Editing a nanobody against a dinitrogenase cofactor biosynthesis domain

The surface covered by this nanobody was made of a helix, the edge of a neighboring sheet and nearby loops, where hydrophobic side chains lay among charged and polar ones. It belonged to a dinitrogenase iron-molybdenum cofactor biosynthesis domain-containing protein from Desulfurobacteriaceae.

The target sequence, possibly one domain of that protein: MRIAVPVNEDNGLDSTICEHFGHAPYFAIIDVEGESINLSIFPNPAVEHAAGQIPRMLAEKGVNMIIASRMGEKAKLFFKQFGIEAVTGASGTLKDIISRITA

The starting nanobody: QVQLQESGGGLVQAGGSLRLSCAVSGILVSIADVYWYRQAPGKQRELVAIILTNGRRLYADSAKGRFTISRDNTKNTVYLQMDNLKPEDTAVYYCNAYYGGDTYWGQGTQVTVSS

Residues are numbered sequentially along each chain, without an antibody numbering scheme. Every structure and outcome here was computed, and no affinity was measured.

At the start, the binder's CDR2 loop lay along target Glu35 and Ile37 and reached Ile98 and Thr102 on the target helix. CDR1 met target Leu13, Lys95 and Ser99, and CDR3 met target Thr93, Lys95 and Asp96. Each variant was built from, and compared with, the best design so far, called the parent.

From what the model said, Val34→Met with Asn54→His likely enhanced binding. In CDR2, Asn54 had hydrogen-bonded to the backbone of target Thr102. Histidine kept that bond, added one to the threonine's side chain, and rested its ring against target Thr102 and Ala103, although binder Thr103 lost its bond to target Lys95. Position 34 in CDR1 had no lasting target contact either way, so the histidine was the likelier contributor. Both edits were carried forward.

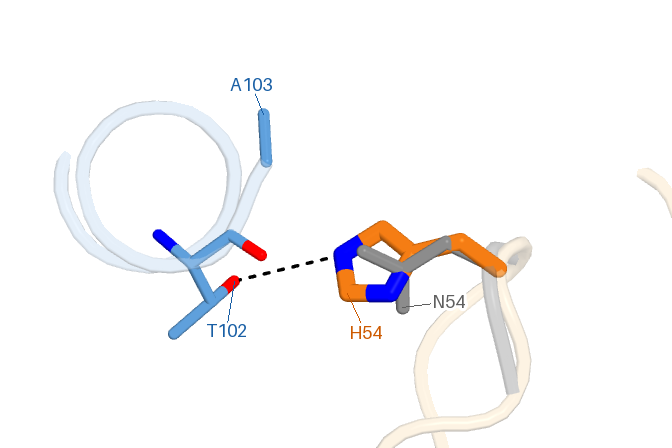
Asn54→His beside target Thr102 and Ala103, with the old side chain in gray, the new one in orange and target residues in blue. The close-ups each come from a single predicted structure, whose polar contacts are dashed; the text follows the consensus of the predictions, so the two can differ.

What Asp33→Lys, Arg57→Trp and Tyr98→Asp were predicted to do to binding was weaken it greatly. No reliable complex emerged. In the parent, Asp33 hydrogen-bonded to target Ser99, Arg57 formed a salt bridge with target Glu35, and Tyr98 lay against target Lys95 and Asp96 while bonding to Thr93 and Asp96. Replacing that ring with a carboxylate near the target's own aspartate may have been especially costly.

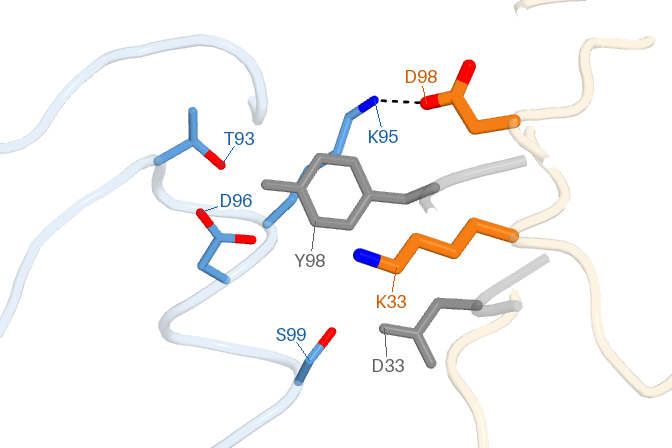
Tyr98→Asp and Asp33→Lys with target Thr93, Lys95, Asp96 and Ser99.

Arg56→Gln with Leu58→Phe, both in CDR2, appeared highly detrimental to predicted binding. The model could not place this variant with confidence. Arg56 had bonded to the backbone of target Gly34 and leaned on Thr102, while Leu58 sat against target Glu35 and Ile37. Glutamine may have been too short for the first role, or phenylalanine too bulky for the second.

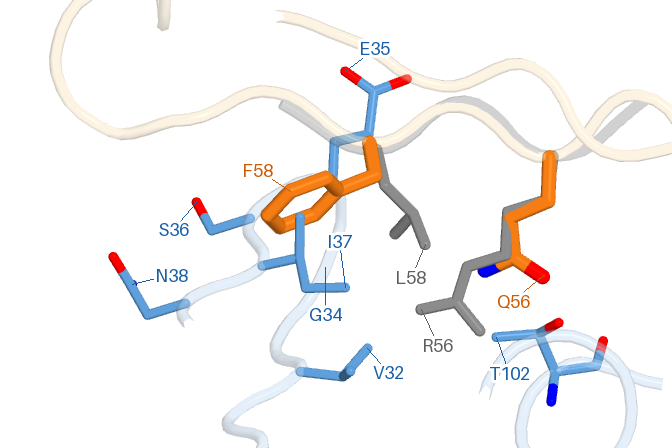
Leu58→Phe and Arg56→Gln, laid onto the parent's pose, near target Gly34, Glu35, Ile37 and Thr102.

In silico, Tyr35→Leu with Leu58→Ile was expected to lower affinity sharply. The binding mode became uncertain. The CDR1 tyrosine had covered target Leu13 and Lys95, and leucine offered no comparable flat face. Isoleucine matched Leu58 in size but branches closer to the backbone, so it may have fitted differently against the target strand.

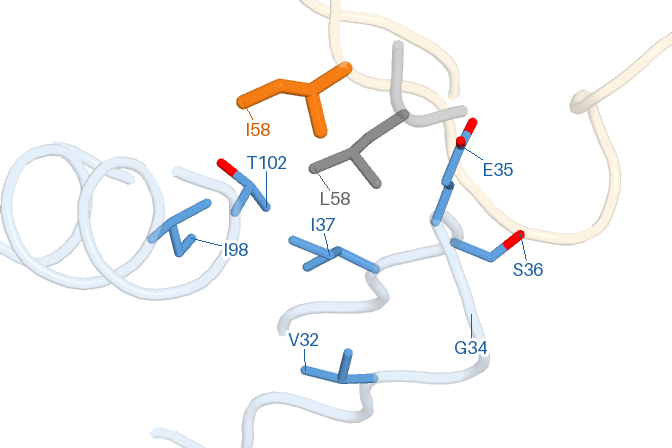
Leu58→Ile among target Val32, Glu35, Ile37 and Thr102.

Tyr35→Phe with Tyr59→Phe was evaluated for its effect on binding, and the computed call was neutral. Phe35 still touched target Leu13 and Lys95. In CDR2, Phe59 still lay against target Glu35 and kept its backbone-to-backbone hydrogen bonds with Glu35 and Ile37, and binder Thr103 regained its bond to target Lys95. Both hydroxyls therefore seemed dispensable, but with no gain the parent was kept.

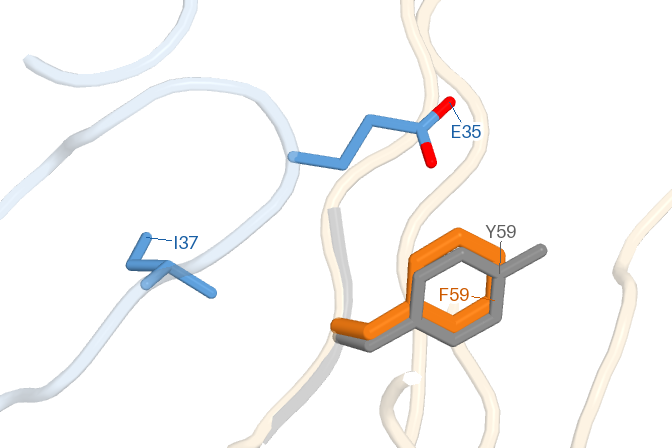
Tyr59→Phe beside target Glu35 and Ile37.

Following Leu52→Glu and Arg57→Lys, modelled binding was greatly reduced. No dependable structure of the complex was found. Leu52 in CDR2 had rested on target Ile98 and Thr102, where a glutamate would probably pay heavily for shedding its water. Lysine preserved the charge that Arg57 presented to target Glu35, making it the milder suspect.

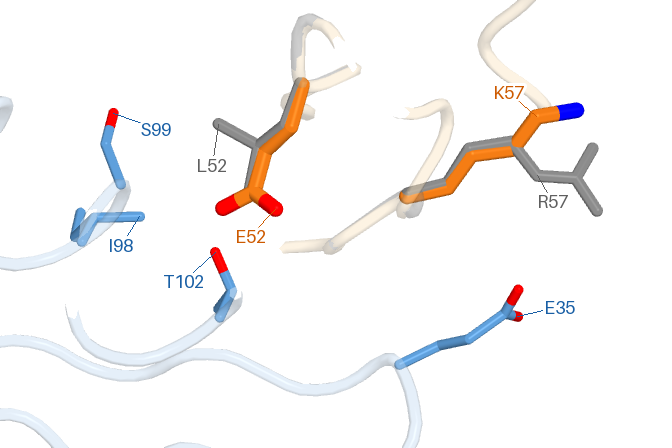
Leu52→Glu and Arg57→Lys, laid onto the parent's pose, with target Glu35, Ile98, Ser99 and Thr102.

According to the model, Leu52→Phe with Thr103→Asn likely enhanced binding by a large margin. Phenylalanine kept the leucine's contacts with target Ile98 and Thr102 and extended them to Ser99. In CDR3, Thr103 had only grazed target Asp14 and Lys95, whereas asparagine, whose amide both donates and accepts hydrogen bonds, engaged both. Binder Tyr35 also reached target Ile98, and Leu58 reached target Val32. Fuller packing and better polar pairing could each have helped, and both edits entered the parent.

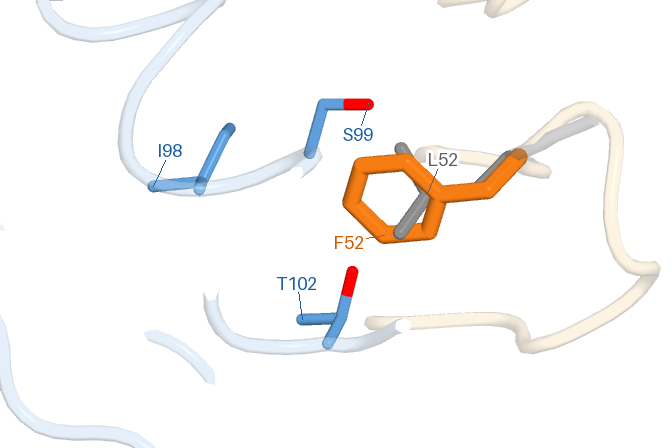
Leu52→Phe against target Ile98, Ser99 and Thr102.

The predicted effect of Asp33→Gln, Gly100→Arg and Asp102→Arg was to strengthen binding. The longer, neutral Gln33 traded the aspartate's bond with target Ser99 for one to the backbone of target Lys95, and binder His54 recovered a bond to the backbone of target Thr102. Neither CDR3 position, 100 or 102, held a steady target contact before or after. The added positive charge might have suited the acidic target from a distance, though the contacts could not show this. All three edits were carried forward.

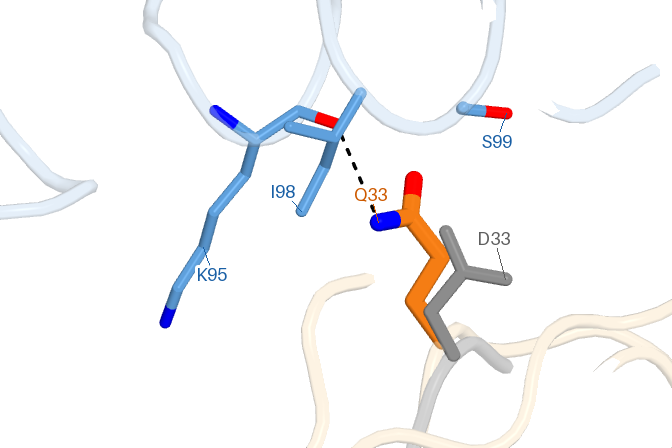
Asp33→Gln beside target Lys95, Ile98 and Ser99.

Tyr59→Leu with Tyr98→Asn appeared very damaging to computed binding. The model settled on no trustworthy arrangement. Leucine could in principle keep the backbone bonds of position 59, but it lacked the ring that lay against target Glu35. Asparagine was probably too short to replace the tyrosine's reach to target Thr93 and Asp96.

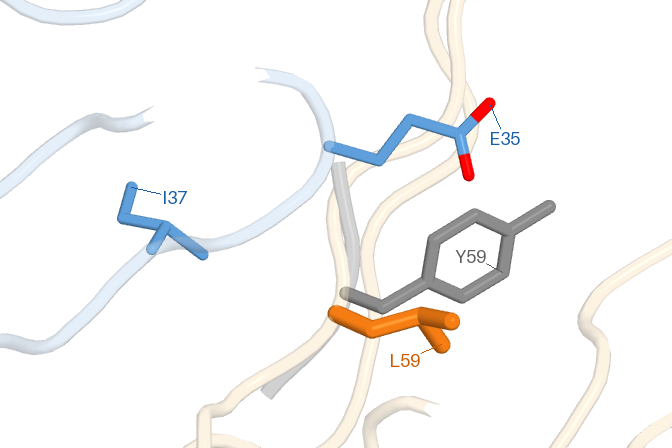
Tyr59→Leu beside target Glu35 and Ile37.

In silico, Arg57→Tyr, Leu58→Tyr and Tyr59→Phe were expected to lower affinity steeply. Their placement on the target was unresolved. Arg57 by then only brushed target Glu35, and Phe59 had been tolerated earlier. Suspicion thus fell mostly on Tyr58, a large ring where leucine had fitted among target Val32, Glu35 and Ile37.

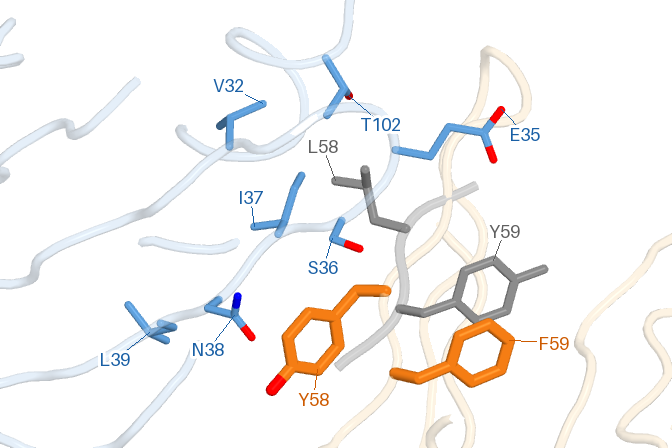
Leu58→Tyr and Tyr59→Phe with target Val32, Glu35, Ser36 and Ile37.

When Leu58→Gln with Tyr59→Phe was evaluated, the predicted call was strongly unfavorable. Gln58 bonded to the backbone of target Gly34 and Ser36 and touched Thr102, but lost the leucine's contact with Val32. Binder Arg57 and Asp61 gained polar contacts, while His54 and Arg56 lost their bonds to the target backbone and Leu47 left target Leu13. Since Phe59 kept its contacts, glutamine was the probable cause, and its new hydrogen bonds apparently could not replace a well-fitted hydrophobic side chain.

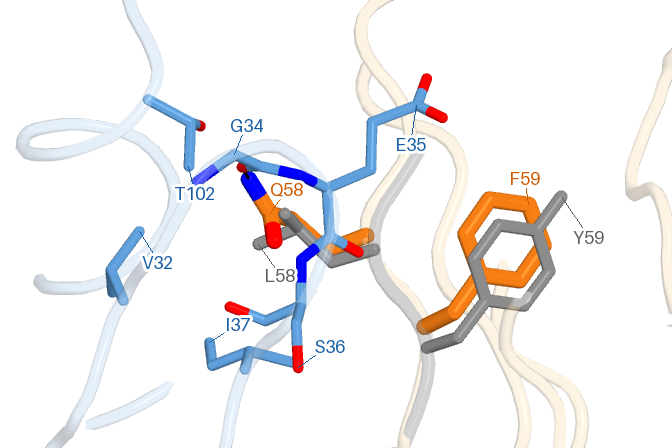
Leu58→Gln and Tyr59→Phe with target Val32, Gly34, Glu35, Ser36 and Ile37.

After Arg57→Gln, Leu58→Arg and Tyr59→Val, predicted binding was much reduced. Gln57 remained marginal, and Val59 preserved the backbone pairing with target Glu35 and Ile37. Arg58 bonded to the backbone of target Gly34 and touched Thr102, but lost Val32. Meanwhile binder Arg56 lost its own bond to Gly34, and His54 lost its backbone bond and packing at Thr102. As with glutamine, a long polar residue at 58 seemed to displace its neighbors.

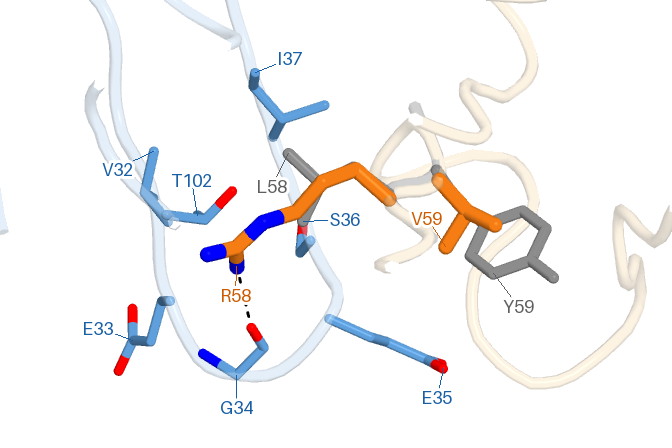
Leu58→Arg and Tyr59→Val with target Val32, Gly34, Glu35, Ile37 and Thr102.

From what the model said, Gln33→Ile, Arg57→His and Tyr98→Phe likely diminished binding substantially. Ile33 touched target Ser99 but gave up the bond to the Lys95 backbone, while His57 gained a bond to target Glu35. Phe98 still lay against target Lys95 and Asp96, yet without a hydroxyl it could not bond to Thr93 or Asp96. Binder Tyr35, Phe52 and His54 also lost some packing along the helix. This hydroxyl may have mattered more than those at 35 and 59, though it was not removed alone.

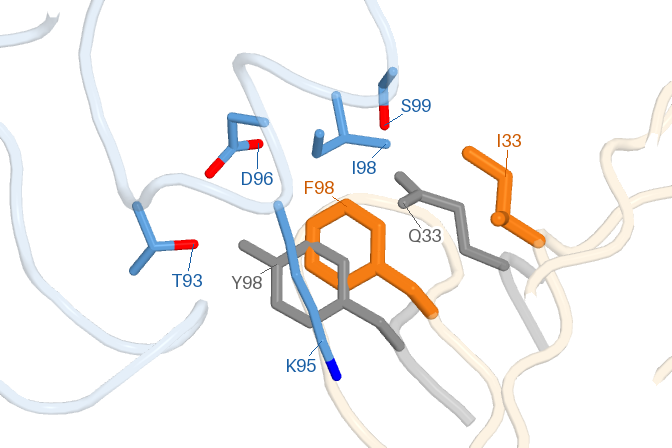
Tyr98→Phe and Gln33→Ile with target Thr93, Lys95, Asp96, Ile98 and Ser99.

What Phe52→Asn and Tyr98→Arg did to modelled binding was weaken it severely. Asn52 bonded to the backbone of target Thr102 but no longer covered Ile98 or Ser99. Arg98 formed a salt bridge with target Asp96 and lost the bond to Thr93. Binder framework residues Tyr37 and Arg45 picked up contacts as Gln33, Tyr35 and Ile50 lost some, suggesting that the nanobody had shifted without its two rings.

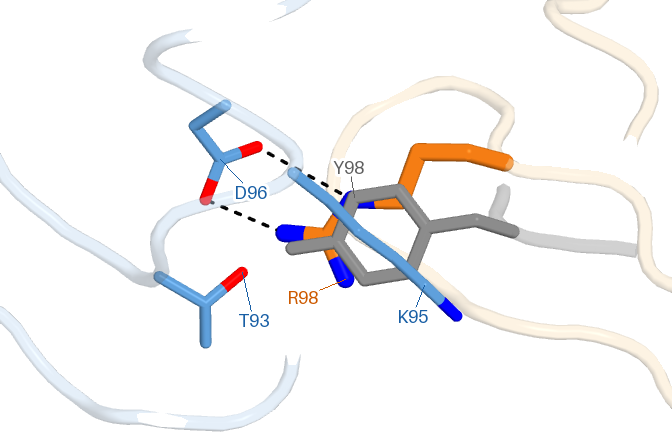
Tyr98→Arg beside target Thr93, Lys95 and Asp96.

Arg56→Trp with Tyr59→Val appeared strongly detrimental to predicted binding. No convincing complex was obtained. A rigid indole probably could not copy the way arginine ran along target Thr102 to reach the Gly34 backbone. Valine had kept the backbone pairing at 59 before, but in a variant that also fared poorly, so it could not be cleared.

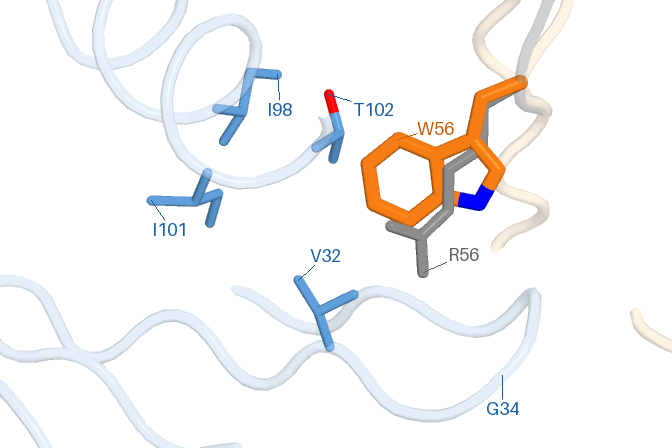
Arg56→Trp, laid onto the parent's pose, near target Val32, Gly34, Ile101 and Thr102.

In silico, Tyr35→Glu, Leu58→Asn and Tyr59→Lys were expected to cut affinity drastically. The model offered no credible docking. Tyr35 had spanned target Leu13, Lys95 and Ile98, and Leu58 had met target Val32 and Ile37. Although the new charges might have paired with target Lys95 and Glu35, the loss of so much nonpolar surface plausibly outweighed them.

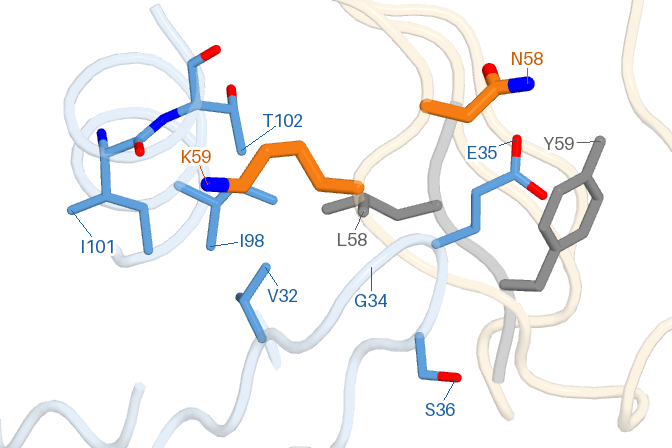
Leu58→Asn and Tyr59→Lys, laid onto the parent's pose, near target Val32, Gly34, Glu35 and Ser36.

Arg57→Thr, Tyr59→Asp and Tyr98→Arg were evaluated together, and the computed call was heavily unfavorable. The pose was too uncertain to interpret. The first two edits removed a positive charge and added a negative one near target Glu35, which could have caused repulsion. The third again gave up the tyrosine that had bonded to target Thr93 and Asp96.

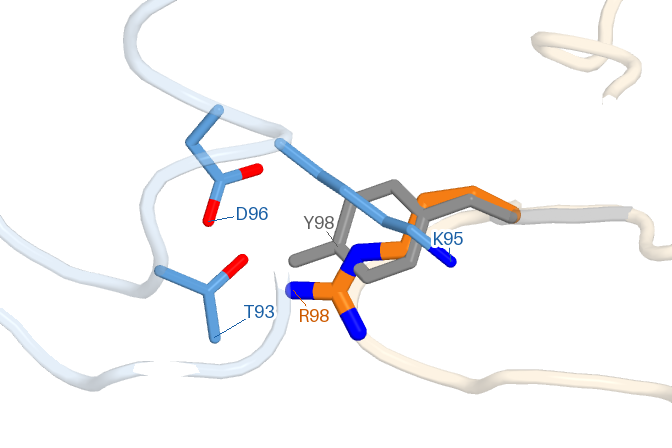
Tyr98→Arg, laid onto the parent's pose, with target Thr93, Lys95 and Asp96.

Following Tyr35→Trp, Leu58→Ile and Tyr98→Trp, predicted binding fell steeply. Trp35 kept target Lys95 and Ile98 but lost Leu13, Ile58 exchanged target Val32 for Thr102, and Trp98 kept the tyrosine's packing without its hydrogen bonds. Binder Tyr37 and Gln44 found new contacts while Gln33, Leu47 and Ile50 lost theirs. Preserving each residue's chemical class was apparently not enough when its shape changed.

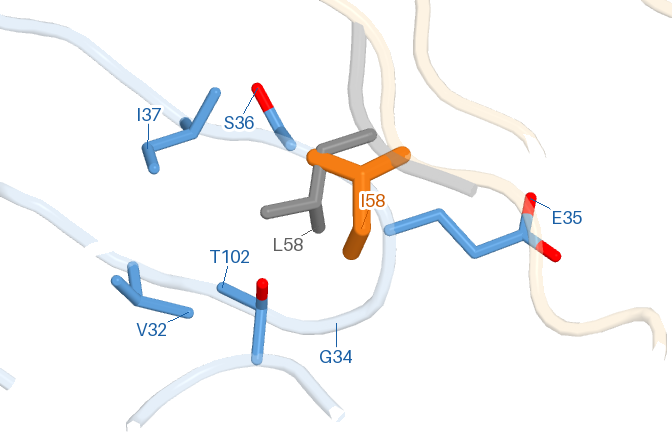
Leu58→Ile with target Val32, Glu35, Ile37 and Thr102.

By the model's account, Phe52→Ile with Leu58→Asn likely diminished binding greatly. No well-defined complex resulted. Isoleucine remained hydrophobic but probably covered less of target Ile98, Ser99 and Thr102 than the ring had. Asparagine, though close to leucine in shape, would have put an amide against target Val32 and Ile37.

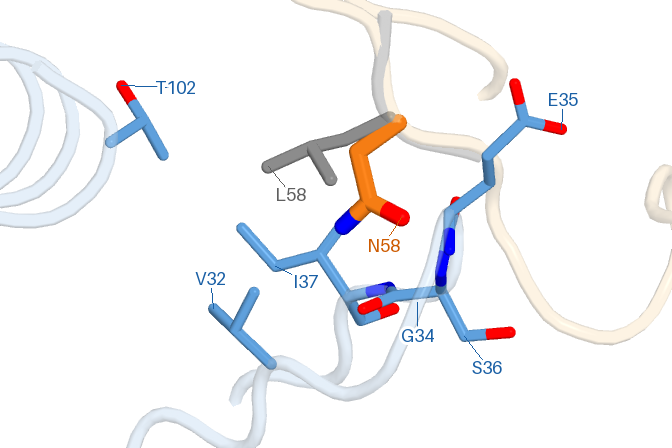
Leu58→Asn, laid onto the parent's pose, near target Val32, Glu35, Ile37 and Thr102.

The best design overall carried Asp33→Gln, Val34→Met, Leu52→Phe, Asn54→His, Gly100→Arg, Asp102→Arg and Thr103→Asn. Its interface was confidently modelled, and it was predicted to bind far better than the starting nanobody.

Its sequence: QVQLQESGGGLVQAGGSLRLSCAVSGILVSIAQMYWYRQAPGKQRELVAIIFTHGRRLYADSAKGRFTISRDNTKNTVYLQMDNLKPEDTAVYYCNAYYRGRNYWGQGTQVTVSS

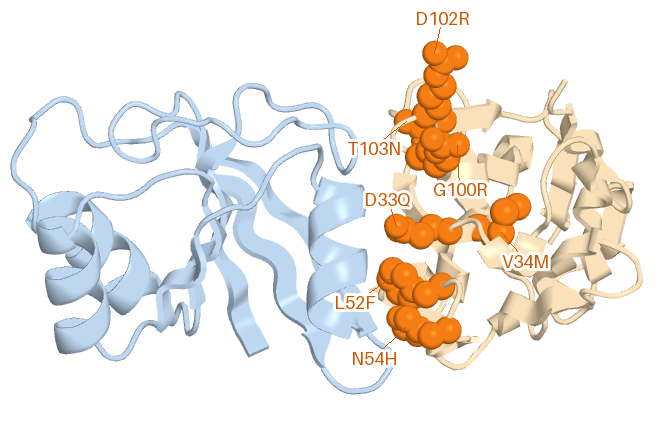
The whole final complex, with the target in pale blue, the binder in pale orange and the side chains that differ from the start as orange spheres.

Because edits always came in groups, the preferences at single positions remained inferences. Along the target helix, the predictions favored aromatic cover: binder Phe52 over target Ile98, Ser99 and Thr102, His54 at the helix end, and tyrosine or phenylalanine at 35 against target Leu13 and Lys95. Along the strand edge, they favored Leu58 against target Val32 and Ile37, Arg56 reaching the target Gly34 backbone, and tyrosine or phenylalanine at 59 with its backbone paired to the target's. Around target Lys95, they favored neutral hydrogen-bonding side chains, namely Gln33, Asn103 and the unedited Asn96, with Tyr98 supplying both a ring and a hydroxyl for target Thr93 and Asp96.

The predictions argued against polar or charged residues at binder positions 35, 52 and 58, and against tryptophan at 35, 56 or 98. Every variant that replaced Arg56, Leu58 or Tyr98 fared much worse, as did those replacing Arg57, whose slight contact did little to explain it. Above all, they disfavored giving up close-fitting packing for a new hydrogen bond or salt bridge.